A phenylalanine sits on one of the target's helices with arginines close by, offering a binder a hydrophobic ring in charged surroundings. The target is a bacterial DUF4186 domain-containing protein, and the starting design is a helical minibinder of 67 residues. Every structure and binding outcome here is a computed prediction, and none comes from an experiment.

Target sequence: MLAHEEWLKIDLFTRIERSDFRMRFVPREADKQYVREKGLSVVQKHAEDFVKKRLAPAHPKNDGKQTPMRGAPKGHPVFLAQHATATCCRGCLEKWHGIPQGRELTEEEQKYVVDVLMKWIKRWQ

Starting binder sequence: QRYPRLSPEQKARLFAVIDELVEVNEADEDYDEELVDEVYARYLALARSFGLNFSSPHFARDVVADQ

Structure prediction before any mutation:
């Protein structure tokens, strides 16, 4: 049985792959088509905006609900990525990524989250 | 433990409503935003009845799965 701090040191995607629940969030063809048509640079800019506006505040309103559980076309592949990588709410972000709740995310932490999201998206390209 | 410990029956009920929420969000042609809102409201009510005040169903699921 690993202490939580030692669990956090294990590669994130290895930890995700061990979670039956997180593994349920997979891209559909509509998500893949959205990324192909928009391009990774545009999708990354969307991710940056979503993270800054919805996740980064110290106390996001309706934390977690603001990140819809739906990909393209009516949602967004980034929202799907957030649920798959446990970056969907501040509680998940603390539990899975060790980033504390209760304060605004730093620019470095926002960049980290965006990098995680884009890495997930690229794994299904 | 910082959160109420749920019985196996309570966990099953909570996981079922969260699974339903994922399913209604995954619907293609039949996607129904009003149904999503209704299922989310059922999640909130159920979680609160167990003493869990999480707006994030996925955080709730992770916490409860850890015991």
């Amino acid at each position: 049985m690993l202490a939580h701090e030692e669990w956090l040191k294990i590669d994130l995607f290895t930890r995700i792959e061990r979670s039956d629940f997180r593994m349920r969030f997979v891209p559909r063809e509509a998500d893949k088509q959205y990324v192909r048509e928009k391009g990774l640079s545009v999708v990354q800019k969307h991710a940056e905006d979503f993270v800054k506006k919805r996740l980064a505040p110290a106390h996001p309103k309706n934390d977690g609900k603001q990140t819809p559980m739906r990909g393209a076309p009516k949602g967004h592949p980034v929202f799907l990525a957030q649920h798959a990588t446990a970056t969907c709410c501040r509680g998940c972000l603390e539990k899975w990524h060790g980033i504390p709740q209760g304060r605004e995310l730093t620019e470095e932490e926002q960049k980290y989250v965006v990098d995680v999201l884009m890495k997930w998206i690229k794994r299904w390209q | 433990q910082r959160y109420p410990r749920l019985s196996p029956e309570q966990k099953a009920r909570l996981f079922a409503v969260i699974d339903e929420l994922v399913e209604v969000n995954e619907a293609d042609e039949d996607y129904d935003e009003e149904l999503v809102d209704e299922v989310y409201a059922r999640y909130l009510a159920l979680a609160r009845s167990f003493g869990l005040n999480f707006s994030s169903p996925h955080f709730a699921r992770d916490v409860v799965a850890d015991q």

The phenylalanine is target F21, contacted at the outset by binder I18 and V22 from helix 1 and by H58 and R61 from helix 3. Around the site, the target's R22, R24, R28, K65, R70 and K95 supply positive charge. Each step changes the binder and is compared with the incumbent, the best design so far.

Step 1 combines D28→F and D66→G. D28, in a binder loop, forms a salt bridge with target R28, while D66 on helix 3 forms one with target K95. Computed binding goes down. The variant has no reliable pose, so its contacts cannot be read. Removing the negative charges may be the cause, but the two substitutions cannot be judged separately.

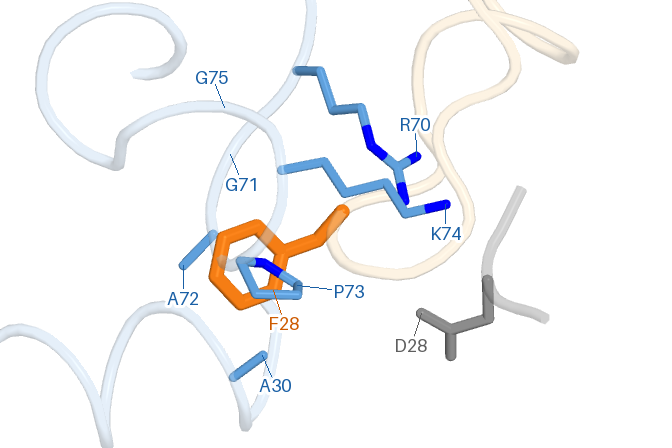
D28→F is overlaid on the earlier design's pose near target R70, P73 and K74, with the old side chain gray, the new one orange and target residues blue. Only one of the repeated predictions is pictured each time, with dashes for its possible hydrogen bonds; some don't hold up in repeat predictions, and the text doesn't count them.

Step 2 pairs S55→H with D66→Y. The loop serine hydrogen-bonds to the backbone of target D63, and D66 pairs with target K95. Predicted binding is reduced, and the binder's placement is again uncertain. Histidine may be too bulky for the serine's place, or the loss of the acid may matter.

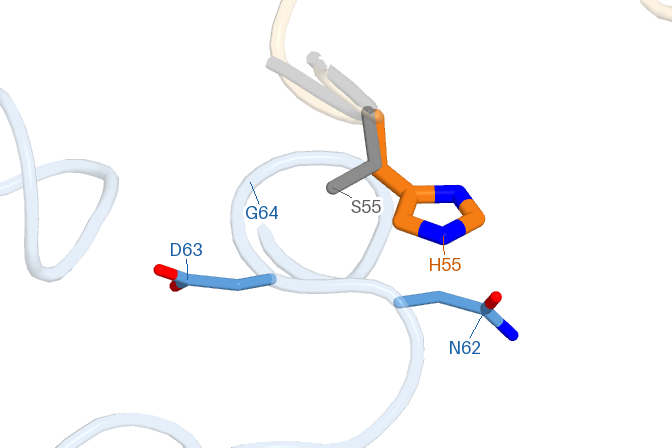
S55→H is shown beside target N62, D63 and G64.

Step 3 makes D28→W alone, replacing the partner of target R28. Predicted affinity falls. No dependable pose emerges, but this time one substitution is responsible. A large aromatic residue probably suits this loop less well than a small acid that can pair with arginine.

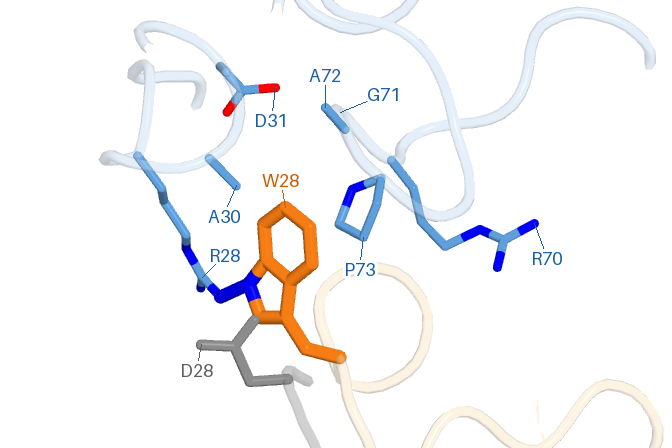
D28→W is shown with target R28, D31, R70 and their neighbors.

Step 4 changes two loop residues with Y31→V and S55→T. The tyrosine lies against target R70, and the serine bonds to the backbone of target D63. Predicted binding is essentially unchanged, so the starting design remains the incumbent. Valine still rests on R70, and threonine's hydroxyl allows the same hydrogen bond, which likely explains the tolerance.

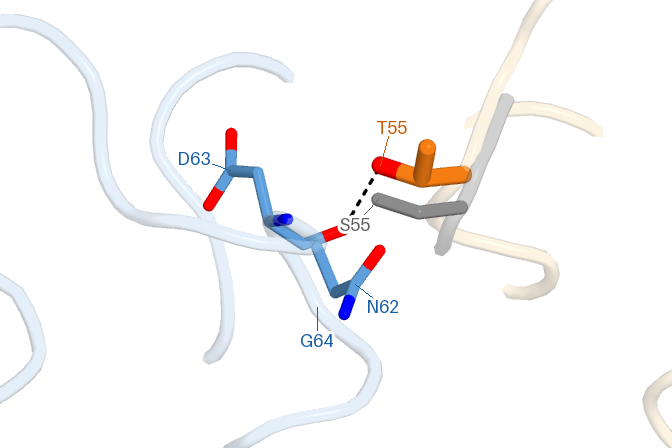
S55→T is shown next to target N62, D63 and G64.

In step 5, A45→T alters a helix 2 residue that has no persistent contact with the target. Computed binding stays about level. Threonine also stays clear of the target, consistent with a position outside the interface, and the substitution is not kept.

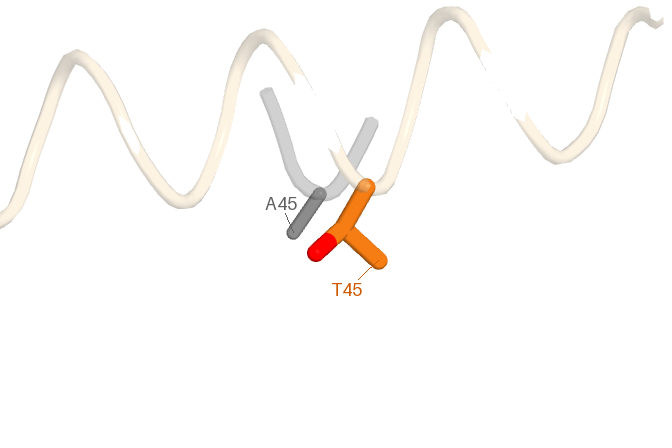
A45→T is shown with no target residue near enough to draw.

Step 6 is F59→H on helix 3, where the phenylalanine lies against target G91 and C92. Predicted affinity hardly moves, and the incumbent stands. Histidine keeps the G91 contact but loses C92, suggesting that a smaller, more polar ring is adequate in this design.

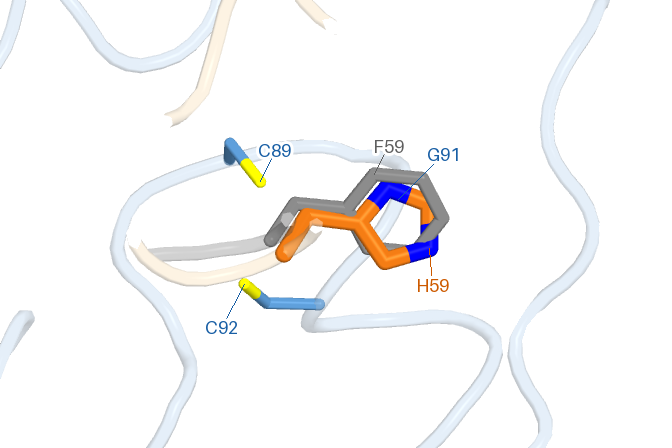
F59→H is shown facing target C89, G91 and C92.

Step 7 brings together L21→V and H58→A. Binder L21, on helix 1, leans on target M69. H58, on helix 3, contacts target F21, F25, M69 and H83 and hydrogen-bonds to H83. Computed binding goes up sharply, and this variant becomes the incumbent. V21 only grazes M69, and A58 retains just the contact with F21.

A design can therefore improve while side chains give up contacts. Perhaps the larger residues crowd the area around M69, or burying a polar histidine costs more than its hydrogen bond repays. Neither substitution is tested alone, so the credit belongs to the pair.

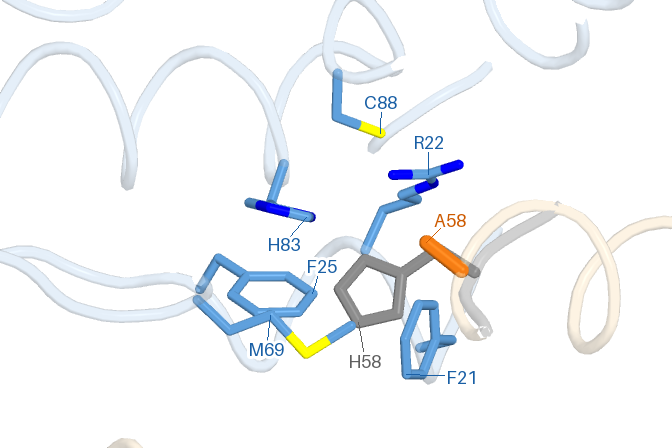
H58→A is shown among target F21, F25, M69 and H83.

Step 8, D37→E, lengthens a helix 2 acid that forms a salt bridge with target K65 in the incumbent. Predicted binding is improved, and the new incumbent carries V21, E37 and A58. The salt bridge persists. Glutamate's extra methylene may let it reach the lysine more comfortably, and glutamate generally suits a helix better than aspartate does.

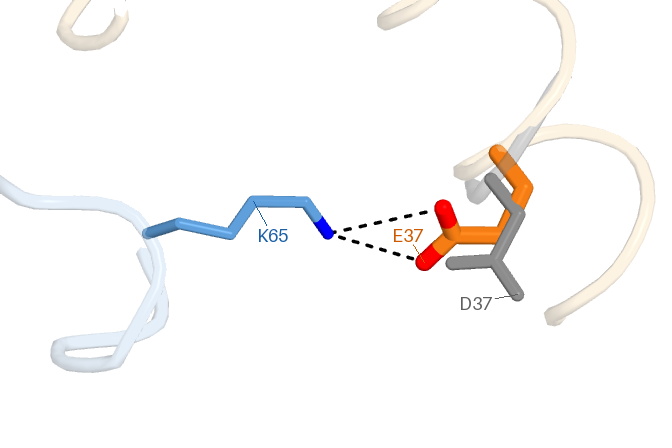
D37→E is shown with target K65.

Step 9 introduces E23→I and S56→E. E23, on helix 1, only brushes target R24, while the loop residue S56 sits against target C89. Predicted affinity falls steeply. The complex cannot be modelled with confidence. A longer, charged side chain may fit poorly beside the cysteine, though losing the acid near R24 could also contribute.

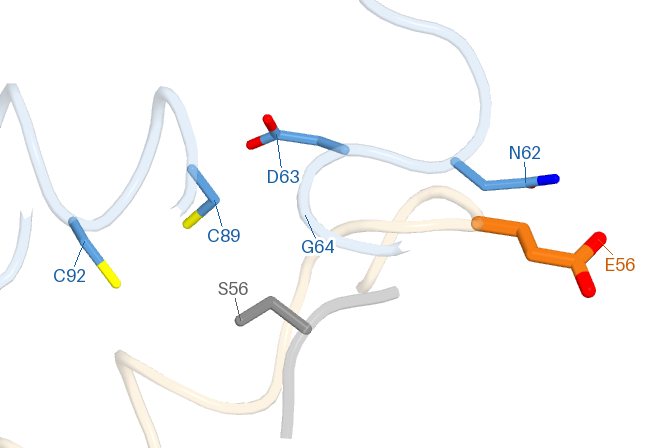
S56→E is overlaid on the earlier design's pose near target G64, C89 and C92.

Step 10 combines I18→S with E37→D. The isoleucine touches the ring of target F21, and the glutamate pairs with target K65. Computed binding drops a long way. S18 makes no lasting contact, while D37 keeps the salt bridge. Elsewhere, binder R61 comes near the like charge of target R24, binder F59 gains target C89, and binder S55 loses target N62. Undoing step 8 probably explains part of the decline, and reduced hydrophobic cover on F21 may add to it.

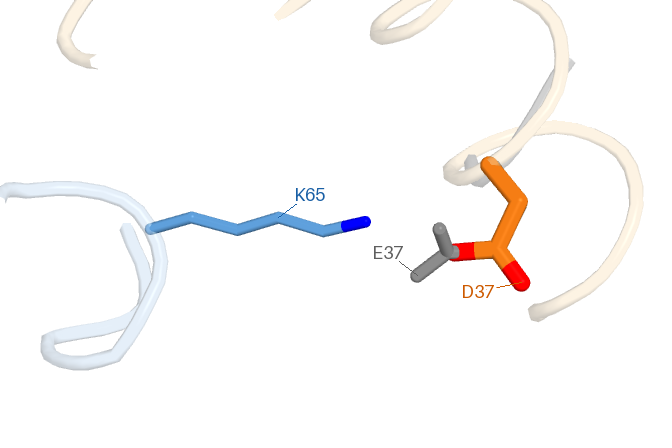
E37→D is shown with target K65.

Step 11 makes I18→K and A58→V, at two positions that both contact target F21. Predicted binding is greatly reduced, and no trustworthy pose is found. Lysine brings positive charge toward an arginine-rich surface, and branched valine may need more room than alanine. Either could be responsible.

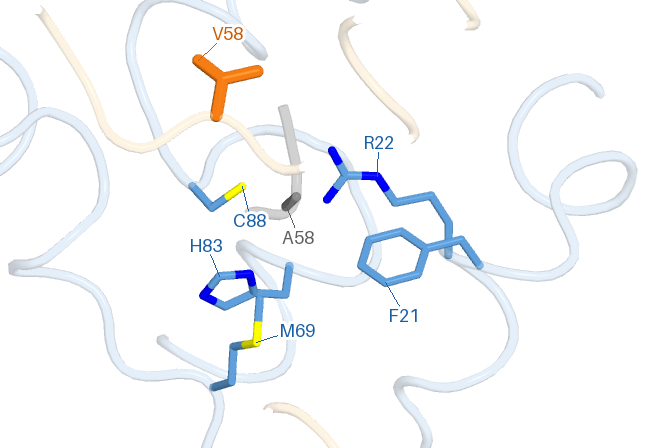
A58→V is overlaid on the earlier design's pose near target F21, M69 and H83.

Step 12 applies F59→H and D62→E on helix 3. F59 now lies against target G91, C92 and K95. D62 forms a salt bridge with target R22, contacts K95 and W96, and hydrogen-bonds to W96. Predicted affinity falls markedly, with no convincing pose. Since F59→H was tolerated in step 6, one suspects that glutamate is too long for the aspartate's network. That earlier test used a different incumbent, however, so the blame is uncertain.

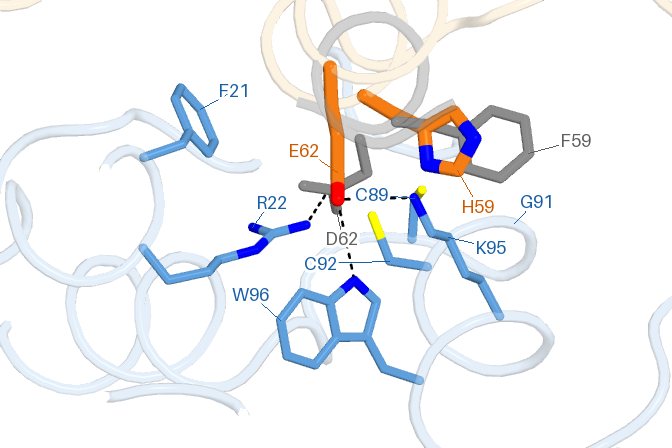
D62→E and F59→H are shown with target R22, G91, C92, K95 and W96.

In step 13, S56→M and R61→L replace the serine against target C89 and the helix 3 arginine against target F21. Computed binding goes down substantially. M56 reaches target G64 as well as C89, L61 touches M69 as well as F21, and binder D62 gains contact with F21 and a salt bridge to K95. Yet binder I18 and V22 both lose F21, and V22 also loses target F25. The new contacts seem to come at the expense of helix 1's hold on the aromatic patch.

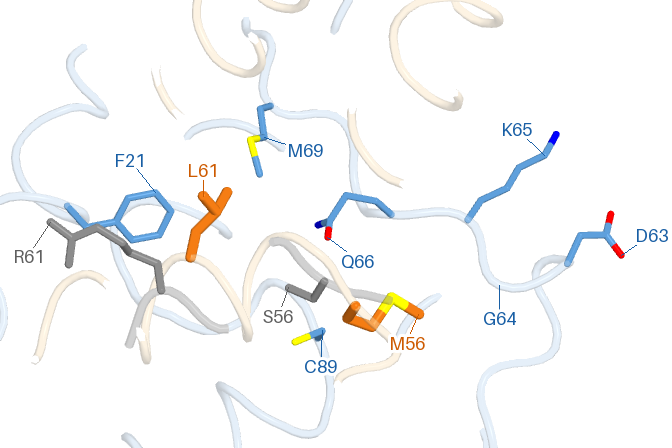
S56→M and R61→L are shown near target F21, G64, M69 and C89.

Step 14 consists of E37→Y and S56→Y, changing the acid paired with target K65 and the serine beside target C89. The result is a large fall in predicted affinity. Y37 has no stable contact, while Y56 touches target Q66 and C89. Binder V21 and V22 pick up target M69, and binder D28 gains a salt bridge with target R28. These additions apparently cannot offset the lost K65 pairing, the bulk at position 56, or both.

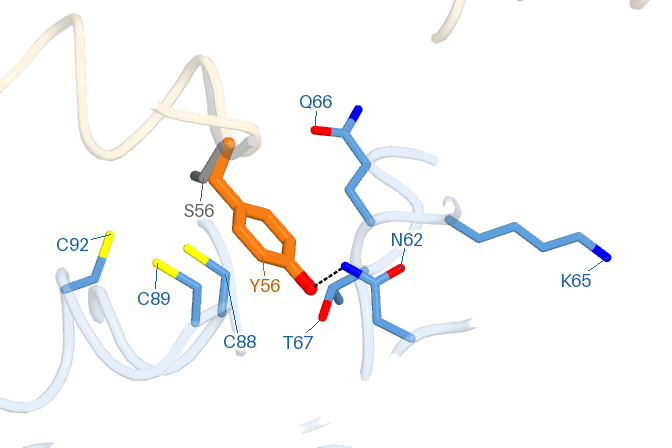
S56→Y is shown among target K65, Q66, C89 and nearby residues.

Step 15 is V63→R, at a helix 3 position that only skims target K95. Predicted binding is reduced. The arginine finds no steady partner, so the contacts explain little, although added positive charge near a lysine may be unfavorable.

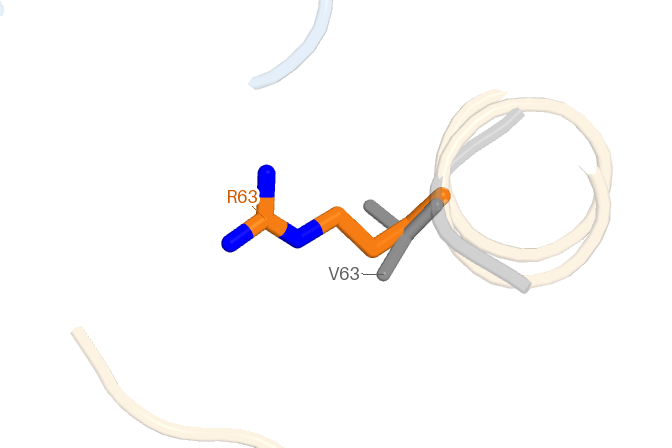
V63→R is shown with no target residue within drawing range.

Step 16 makes Y31→H, replacing the loop tyrosine that lies on target R70. Computed binding goes down heavily. Histidine makes only glancing contact with target R70 and K74, and binder A27 loses its backbone hydrogen bond to R70. Valine preserved the packing in step 4, on the starting design, so what seems to matter is a nonpolar surface against the arginine that helps hold the loop in place.

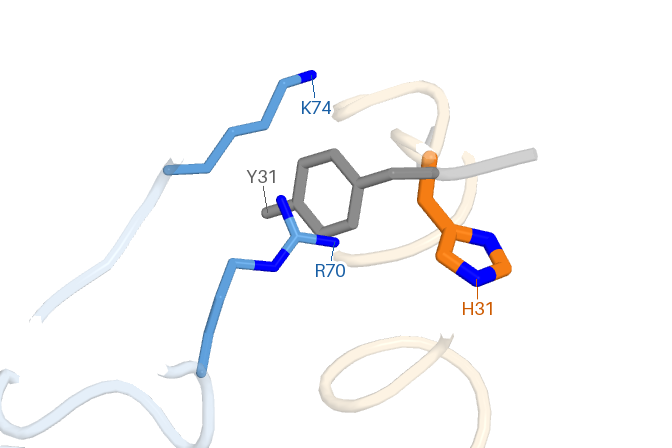
Y31→H is shown beside target R70 and K74.

Step 17, N25→Q, extends a helix 1 residue that contacts target M69 and makes a backbone hydrogen bond with target R70. Predicted affinity falls a great deal, and the pose becomes uncertain. The amide is the same, so the extra length probably disturbs a close fit.

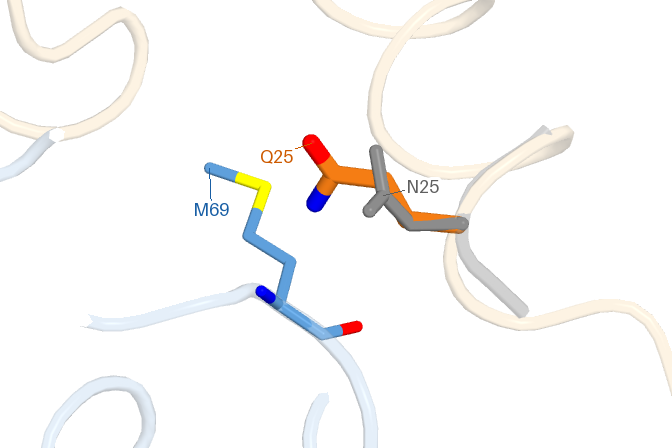
N25→Q is overlaid on the earlier design's pose next to target M69.

Step 18 is S55→D, where the incumbent's serine nestles against target N62 and D63. Predicted binding is reduced. Aspartate gives up those contacts and only just reaches target G64, although binder S56 gains G64 and binder V21 gains target M69. Repulsion from target D63 is a plausible cause, and it fits the earlier tolerance of uncharged threonine.

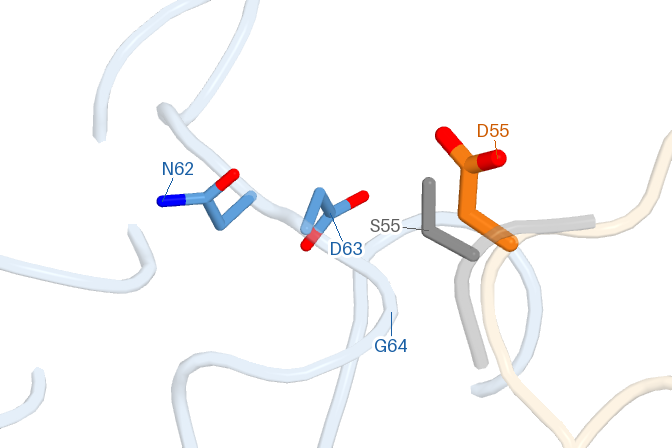
S55→D is shown by target N62, D63 and G64.

Step 19 makes E37→L alone, replacing the salt bridge partner of target K65. Computed binding goes down. Leucine, like tyrosine before it, keeps no regular contact with the target. Because leucine also favors helices, the loss points to the value of the negative charge.

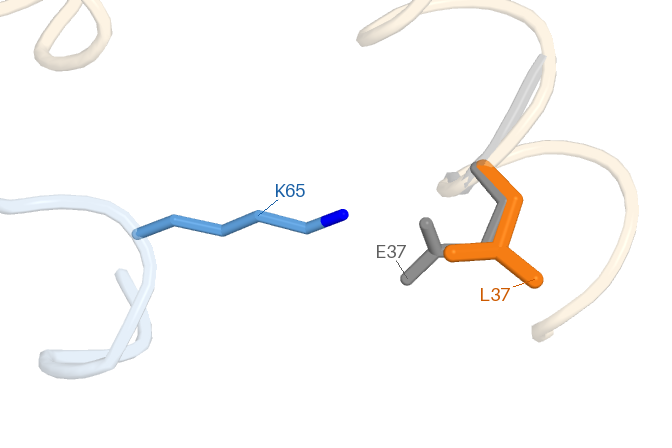
E37→L is shown with target K65.

The best design overall is the incumbent from step 8, carrying L21→V, D37→E and H58→A. Its predicted binding is far better than that of the start, and its interface is modelled with confidence.

Final binder sequence: QRYPRLSPEQKARLFAVIDEVVEVNEADEDYDEELVEEVYARYLALARSFGLNFSSPAFARDVVADQ

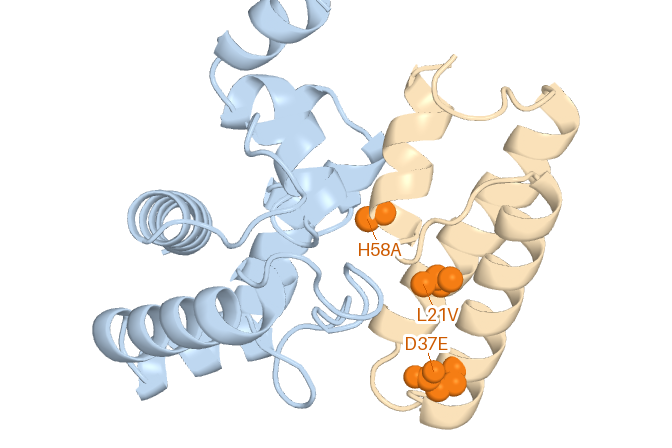
The whole final complex is shown with the target pale blue, the binder pale orange and the side chains that differ from the start as orange spheres.

The predictions favor a binder that covers target F21 with hydrophobic I18 and V22, a small A58 and the side chain of R61, with V22 also reaching target F25. Near target M69 they prefer the compact combination of V21 and A58. Along target M69 and R70, they favor asparagine at binder position 25 and nonpolar packing from position 31, with the backbone hydrogen bond from A27 intact. On the other side of the site, binder F59 lies against target G91, C92 and K95.

Acids meet the target's positive charges: D19 with target R24, E26 with target R28, E37 with target K65, D62 with target R22 and D66 with target K95. The evidence is clearest at position 37, where glutamate is preferred over both aspartate and leucine. Small, uncharged residues appear to suit binder positions 55 and 56, though 56 is only ever changed alongside another position.

The predictions argue against tryptophan at binder position 28, histidine at 31, glutamine at 25, aspartate at 55 and arginine at 63. With less certainty, they also discourage polar residues at 18, a longer acid at 62 and added bulk that loosens helix 1's contact with target F21.